The target was phosphoribosyl-AMP cyclohydrolase.

Target sequence: MITIDFQKMGGLIPAIIQDHATNEVLMVAFMDEKTLNLTLESGKTWFFSRSRNKYWMKGEESGNTQEVVEVLTDCDADAVVIKVKQNGPAACHTGNRSCFYVRWEDGQWVEHSEPLFDPAEVYKK

Starting binder sequence: GIPYENLLPGYQVYVDAMDAFRAAGGDPDDHVAFDRFYEAYLRRKKARGEPLSDMLLFMLDYFDAR

The two are predicted to dock like this:
Amino acid sequence: MITIDFQKMGGLIPAIIQDHATNEVLMVAFMDEKTLNLTLESGKTWFFSRSRNKYWMKGEESGNTQEVVEVLTDCDADAVVIKVKQNGPAACHTGNRSCFYVRWEDGQWVEHSEPLFDPAEVYKK
Amino acid sequence: GIPYENLLPGYQVYVDAMDAFRAAGGDPDDHVAFDRFYEAYLRRKKARGEPLSDMLLFMLDYFDAR
């Protein structure tokens, strides 16, 4: 029996979110045991925000929710990959499809995609 | 990876809700419609006293608080 190791990182594990159809990495966030169980039981991704000290469901305000398709852990059971059906165009609060829209090119960091919606229009609070 | 139907009993409720949505003529790609249906599905189970996991009950309380 494999048990997820939350102890290594102070109660949290990194969760890598991947588009189930393209394998594009969409975002990375953190889960404690409760948000992992919420994710596994509800079929929607839930995360713990250390900066806000709160639980949240991805897309709860925007509607850009993530439906769980497959969950994998690594050999040490201290991280998860969650393959999702990404509802809506963008996984990132910046409006980009992926949070990984900045590329190292020719000695500098360069944005390589544009927002798909105006974040100020969606996240006005 | 592990088939999702073998994860947790609470996930079976999600699967059952999707099956019910499709049976009612719902389009599985209409995520707004499904999300509304799923929340209503869970609230009906709660109102009828049918079993829901602690995680799904937490989720309903979370949505009530927003």
């Amino acid at each position: 029996m494999i048990t997820i190791d939350f102890q290594k990182m102070g109660g949290l594990i990194p969760a890598i979110i991947q588009d189930h159809a393209t394998n594009e990495v969409l975002m990375v966030a953190f889960m404690d045991e409760k948000t992992l169980n919420l994710t596994l039981e509800s079929g929607k991704t839930w995360f713990f925000s250390r900066s806000r000290n709160k639980y949240w469901m991805k897309g709860e305000e925007s509607g850009n929710t993530q439906e769980v398709v497959e969950v994998l852990t690594d050999c040490d059971a201290d991280a998860v990959v969650i393959k999702v059906k990404q509802n809506g165009p963008a996984a990132c609060h910046t409006g980009n499809r992926s949070c990984f829209y900045v590329r190292w090119e020719d000695g500098q960091w360069v944005e390589h995609s544009e927002p798909l919606f105006d974040p100020a229009e969606v996240y006005k609070k | 990876g592990i088939p999702y139907e073998n994860l947790l009993p609470g996930y079976q409720v999600y699967v059952d809700a999707m099956d019910a949505f499709r049976a009612a003529g719902g389009d599985p790609d209409d995520h707004v419609a499904f999300d509304r249906f799923y929340e209503a599905y869970l609230r009906r189970k709660k109102a009828r006293g049918e079993p829901l996991s602690d995680m799904l009950l937490f989720m309903l309380d979370y949505f009530d608080a927003r």

All structures and binding outcomes here came from computed models of the complex, not from measurement.

The first design changed Tyr11 to His in binder helix 1, and predicted binding dropped. The tyrosine had rested against target Leu40 and Gly43 and hydrogen-bonded to the backbones of Glu41 and Val68. The variant could not be placed reliably, perhaps because a smaller, more polar ring suited this patch poorly. The starting binder remained the baseline.

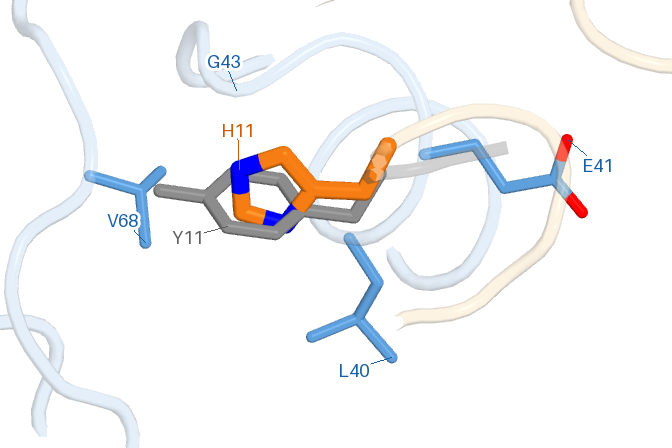
Tyr11 to His, with the old side chain gray, the new one orange, and target Leu40, Glu41, Gly43 and Val68 blue. The close-ups each come from a single predicted structure, whose polar contacts are dashed; the text counts only contacts that most of the models share.

Leu8 to Pro, Tyr11 to Arg and Met55 to Ala together made for a worse predicted binder. The loop leucine had touched target Leu40 and Glu41, and the helix 3 methionine had lain along target Lys34, Asn37, Leu38 and Glu41. No dependable complex emerged, though losing the ring at binder position 11 was a plausible contributor.

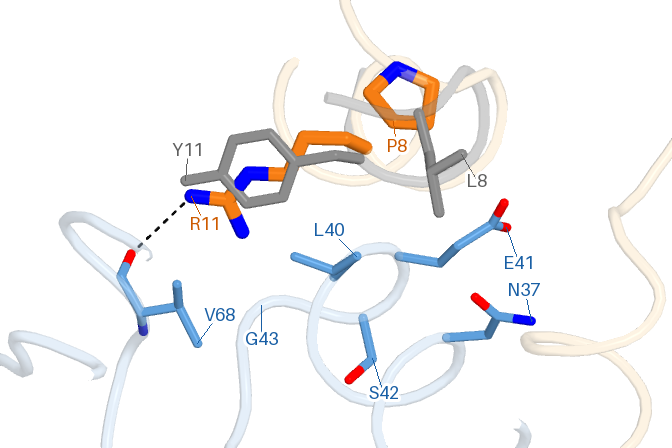
Tyr11 to Arg and Leu8 to Pro near target Leu40, Glu41, Gly43 and Val68.

Gly1 to Ile left predicted affinity about as it was, and was not kept. The terminal glycine had only grazed target Leu72, and isoleucine found no lasting partner.

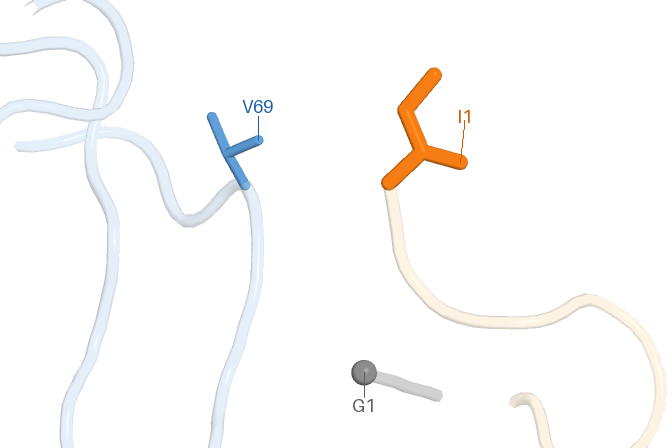
Gly1 to Ile near target Val69, with the old binder laid onto the new pose.

Ile2 to Val, Asp35 to Leu and Ser53 to Asn left the binder's modelled hold looser, with no trustworthy placement. Binder Ile2 had made no steady contact, while Ser53, in a loop, had hydrogen-bonded to target Glu41. Asp35, in binder helix 2, had formed a salt bridge with target Lys44 and a hydrogen bond with Thr65. A leucine side chain could supply neither, which may have contributed.

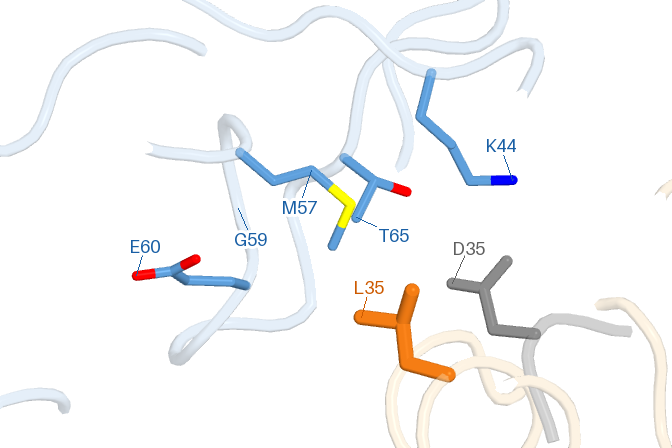
Asp35 to Leu near target Lys44, Met57 and Thr65.

The design with Tyr14 to Phe, Met55 to Asp and Arg66 to Met showed a large loss in computed affinity. Phenylalanine lacked the hydroxyl that had linked helix 1 to target Glu67, and aspartate would have brought negative charge near target Leu38 and Glu41. The terminal arginine had merely brushed target Glu60. Without a reliable structure, the cause stayed uncertain.

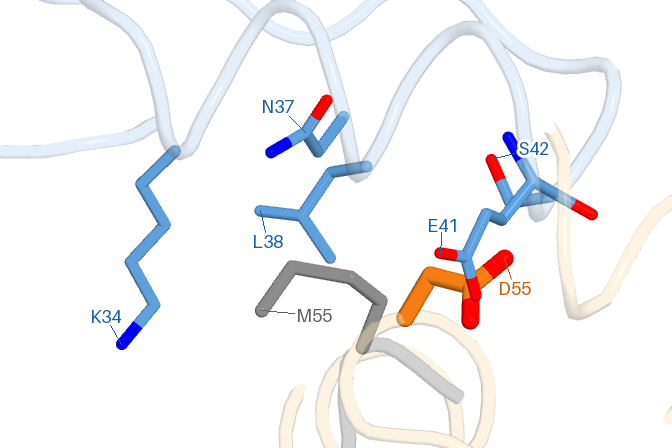
Met55 to Asp, overlaid on the earlier pose, near target Lys34, Leu38 and Glu41.

The binder with Leu8 to Ser and Tyr62 to Gln was expected to bind far less avidly than the baseline. Tyr62, in binder helix 3, had leaned on target Trp46 and Glu60 and hydrogen-bonded to the latter. Losing that aromatic surface may have mattered, but the new complex was too uncertain to show it.

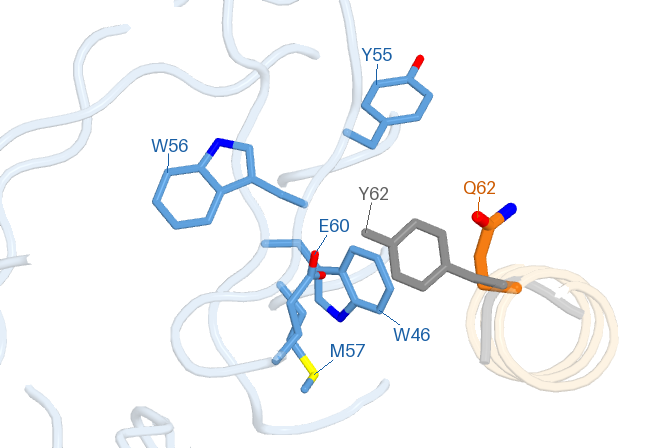
Tyr62 to Gln, overlaid on the earlier pose, near target Trp46 and Glu60.

With Met18 to His and Ser53 to Thr, predicted binding rose sharply. In helix 1, methionine had scarcely reached target Glu67, whereas histidine hydrogen-bonded to it. Threonine kept serine's hydrogen bond to target Glu41 and added packing there, presumably through its extra methyl group. Elsewhere, binder Phe58 gained contact with target Tyr55, binder Asp29 lost its salt bridge to target Lys85, and binder Tyr38 stopped packing against target Ser42. Neither substitution could be credited alone, and both entered the baseline.

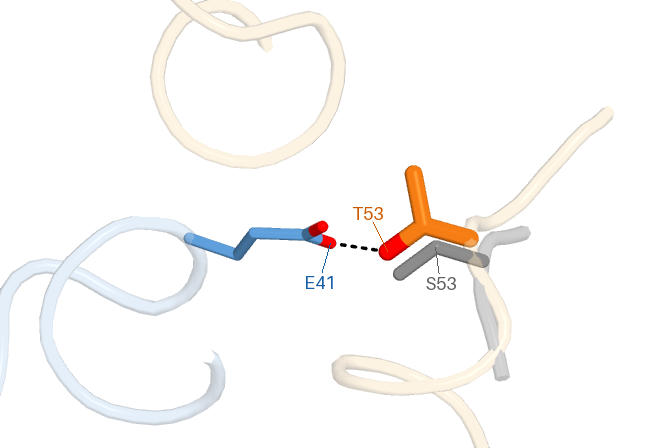
Ser53 to Thr beside target Glu41.

Leu8 to His, His18 to Phe and Met59 to Phe made for a much worse binder in the model, with no settled position on the target. Phenylalanine at 18 could not hydrogen-bond to target Glu67. In helix 3, a rigid ring may also have fitted poorly where flexible methionine had met target Ser42 and Trp46.

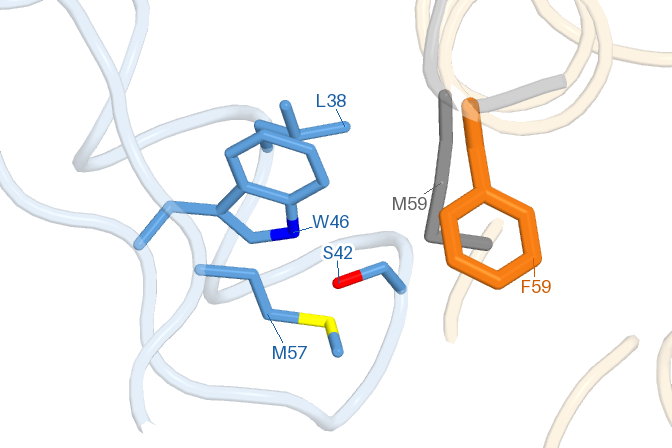
Met59 to Phe near target Leu38, Ser42, Trp46 and Met57.

Arg48 to Asn left computed affinity essentially unchanged. Neither side chain at this helix 2 position engaged the target steadily, and the baseline kept arginine.

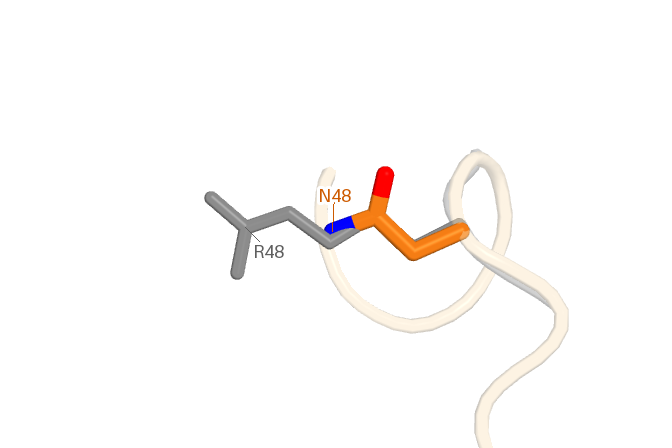
Arg48 to Asn, with no target residue close enough to draw.

Tyr4 to Arg, His18 to Met and Phe58 to Asp left the predicted hold far looser and the binding geometry unresolved. Binder Tyr4, in a loop, had lacked a steady partner. Likelier causes were the loss of histidine's bond to target Glu67 and the arrival of a carboxylate in helix 3, where a ring had covered target Lys34, Leu38 and Tyr55.

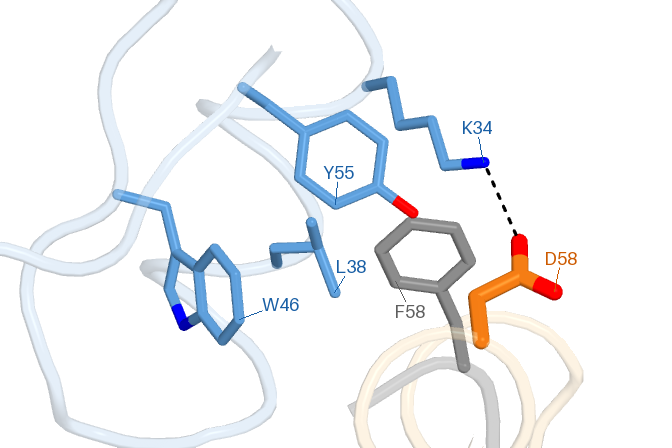
Phe58 to Asp near target Lys34, Leu38, Trp46 and Tyr55.

Combining Leu8 to Phe, Asp35 to Val and Met55 to Phe gave a large loss in modelled affinity. Valine could not reproduce aspartate's bonds to target Lys44 and Thr65, and the new rings may have crowded the target helix around Leu38 and Leu40. No credible complex was available to check either idea.

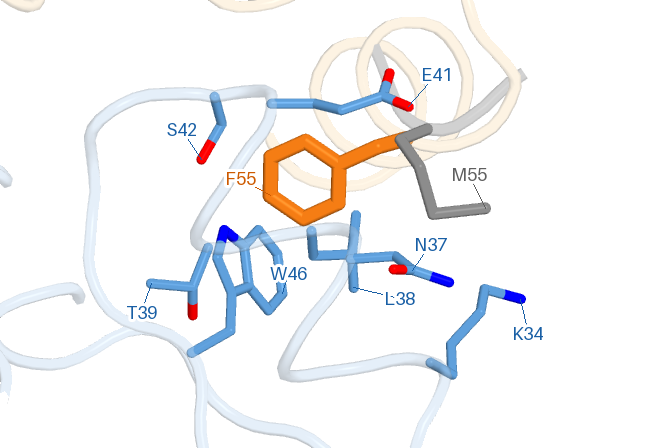
Met55 to Phe, overlaid on the earlier pose, near target Lys34, Asn37, Leu38 and Glu41.

With Leu8 to Thr and Met59 to Leu, the binder was predicted to bind much less avidly, and its placement was doubtful. Branched leucine may have followed target Ser42 and Trp46 less well than methionine, although the change beside target Leu40 could not be ruled out.

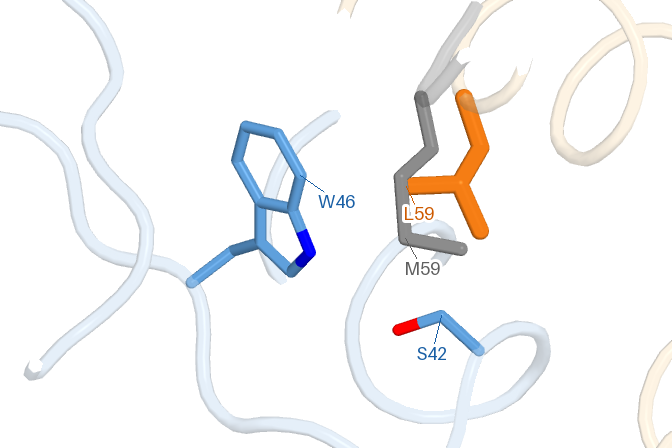
Met59 to Leu beside target Ser42 and Trp46.

Met55 to Ala was tried alone, and predicted binding rose. Alanine kept contact with target Leu38 and Glu41 while giving up Lys34 and Asn37. Binder Gly10 gained a backbone hydrogen bond to target Glu41, and binder Phe58 lost contact with target Tyr55. The smaller side chain may have let the binder sit better against the target helix. It joined the baseline, and suggested that the earlier loss involving Ala55 had come from the accompanying substitutions.

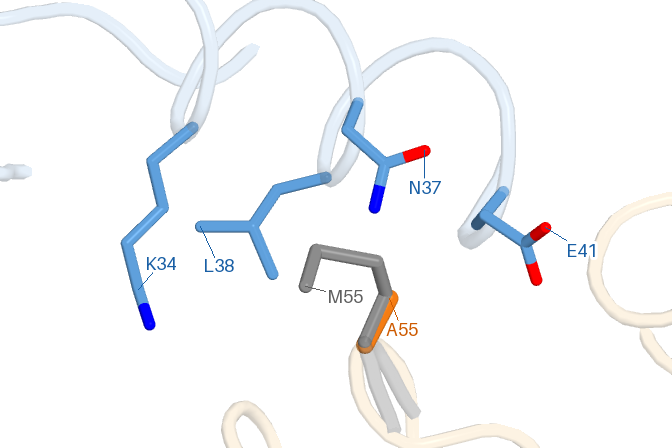
Met55 to Ala near target Lys34, Asn37, Leu38 and Glu41.

Leu8 to Ala, Tyr11 to Phe and Val32 to Arg made for a better predicted binder. In helix 2, where valine had had no steady partner, arginine hydrogen-bonded to the backbone of target Ser62. Phenylalanine lost the bond to target Val68 but retained the backbone bond to Glu41 and the packing against Gly43, while alanine only skimmed target Leu40 and Glu41. Binder Asp35 also no longer sat near the like charge of target Glu67. The leucine's bulk and tyrosine's hydroxyl thus seemed dispensable, though the source of the gain was not isolated. All three substitutions were carried forward.

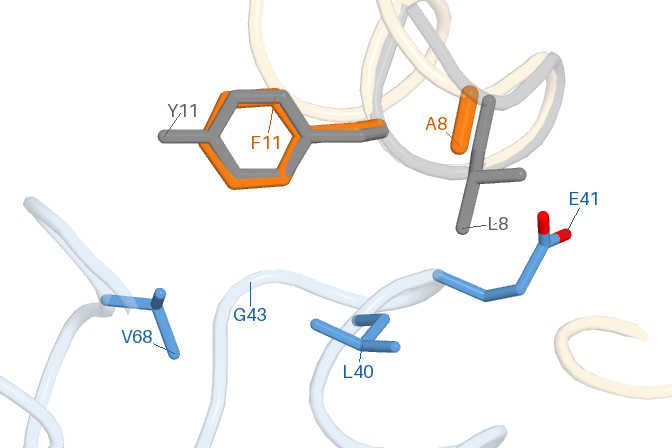
Tyr11 to Phe and Leu8 to Ala near target Leu40, Glu41, Gly43 and Val68.

Asp35 to Tyr greatly weakened predicted affinity, and no convincing bound arrangement was found. As a lone substitution, it pointed to the value of a short, acidic side chain between target Lys44 and Thr65.

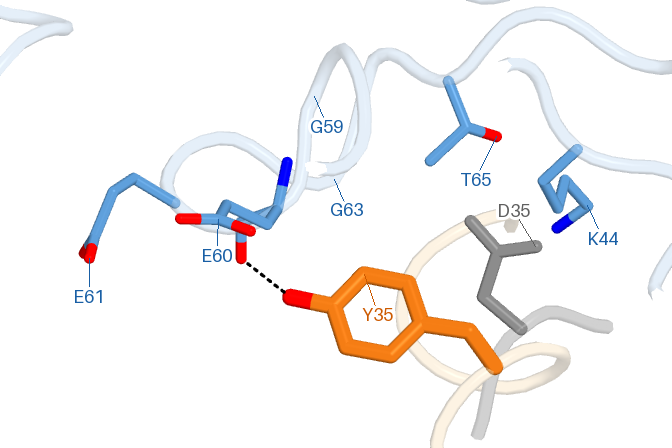
Asp35 to Tyr near target Lys44, Gly63 and Thr65.

Asp35 to His left the modelled hold far looser than the baseline's. Histidine settled against target Met57, with no salt bridge to Lys44 or hydrogen bond to Thr65, and binder Tyr14 lost its packing against target Glu67. The new contact apparently could not replace the polar pairing.

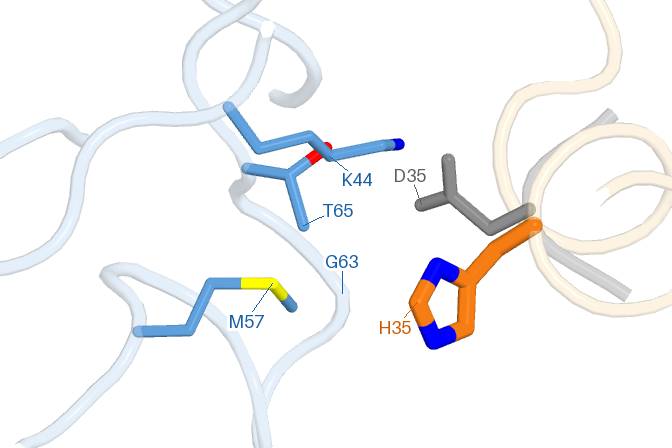
Asp35 to His near target Lys44, Met57, Gly63 and Thr65.

Gly10 to Ala, in helix 1, brought a large loss in computed affinity. Alanine touched target Glu41, but the backbone hydrogen bonds to that residue from binder positions 10 and 11 disappeared. Binder Tyr14 also lost packing against target Glu67, and binder His31 lost a bond to the backbone of target Gly63. The added methyl group probably obstructed a close backbone approach.

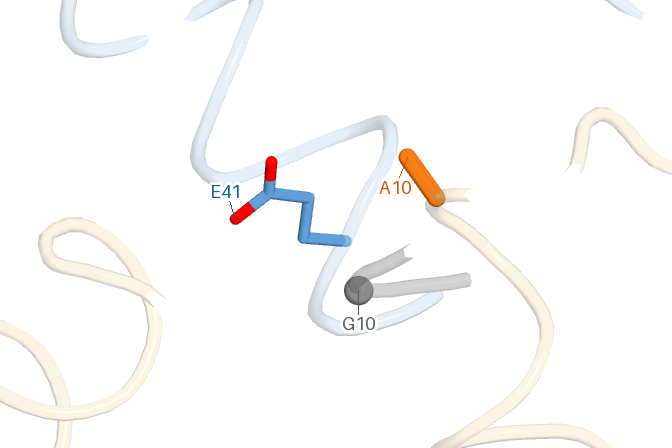
Gly10 to Ala beside target Glu41, with the old binder laid onto the new pose.

The best design carried Leu8 to Ala, Tyr11 to Phe, Met18 to His, Val32 to Arg, Ser53 to Thr and Met55 to Ala. It was predicted to bind far better than the start, with a confidently modelled interface.

Final binder sequence: GIPYENLAPGFQVYVDAHDAFRAAGGDPDDHRAFDRFYEAYLRRKKARGEPLTDALLFMLDYFDAR

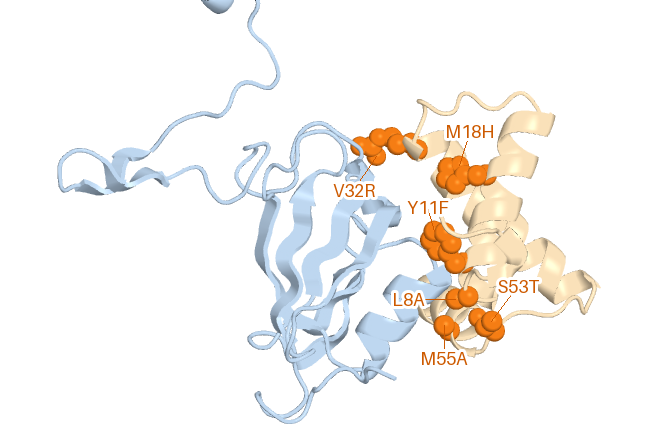
The final complex, with the target pale blue, the binder pale orange and the substituted side chains as orange spheres.

Overall, the predictions favored a close fit around target Glu41: glycine at binder position 10, phenylalanine or tyrosine at 11, threonine at 53 and a small alanine at 55. They also favored matched polar partners, most clearly binder Asp35 for target Lys44 and Thr65. Binder Tyr14 and His18 supplied hydrogen bonds to target Glu67, and binder Arg32 to target Ser62, while binder Phe58, Met59 and Tyr62 laid nonpolar surface over target Leu38 and Trp46. Those positions, like 53, were varied only in combinations, so their preferences were less certain.

The clearest things to avoid were added bulk at binder position 10, histidine at 11 and loss of the carboxylate at 35. More tentatively, the predictions disfavored an acidic or aromatic residue at 55, polar replacements for the rings at 58 and 62, and a branched or rigid substitute for Met59.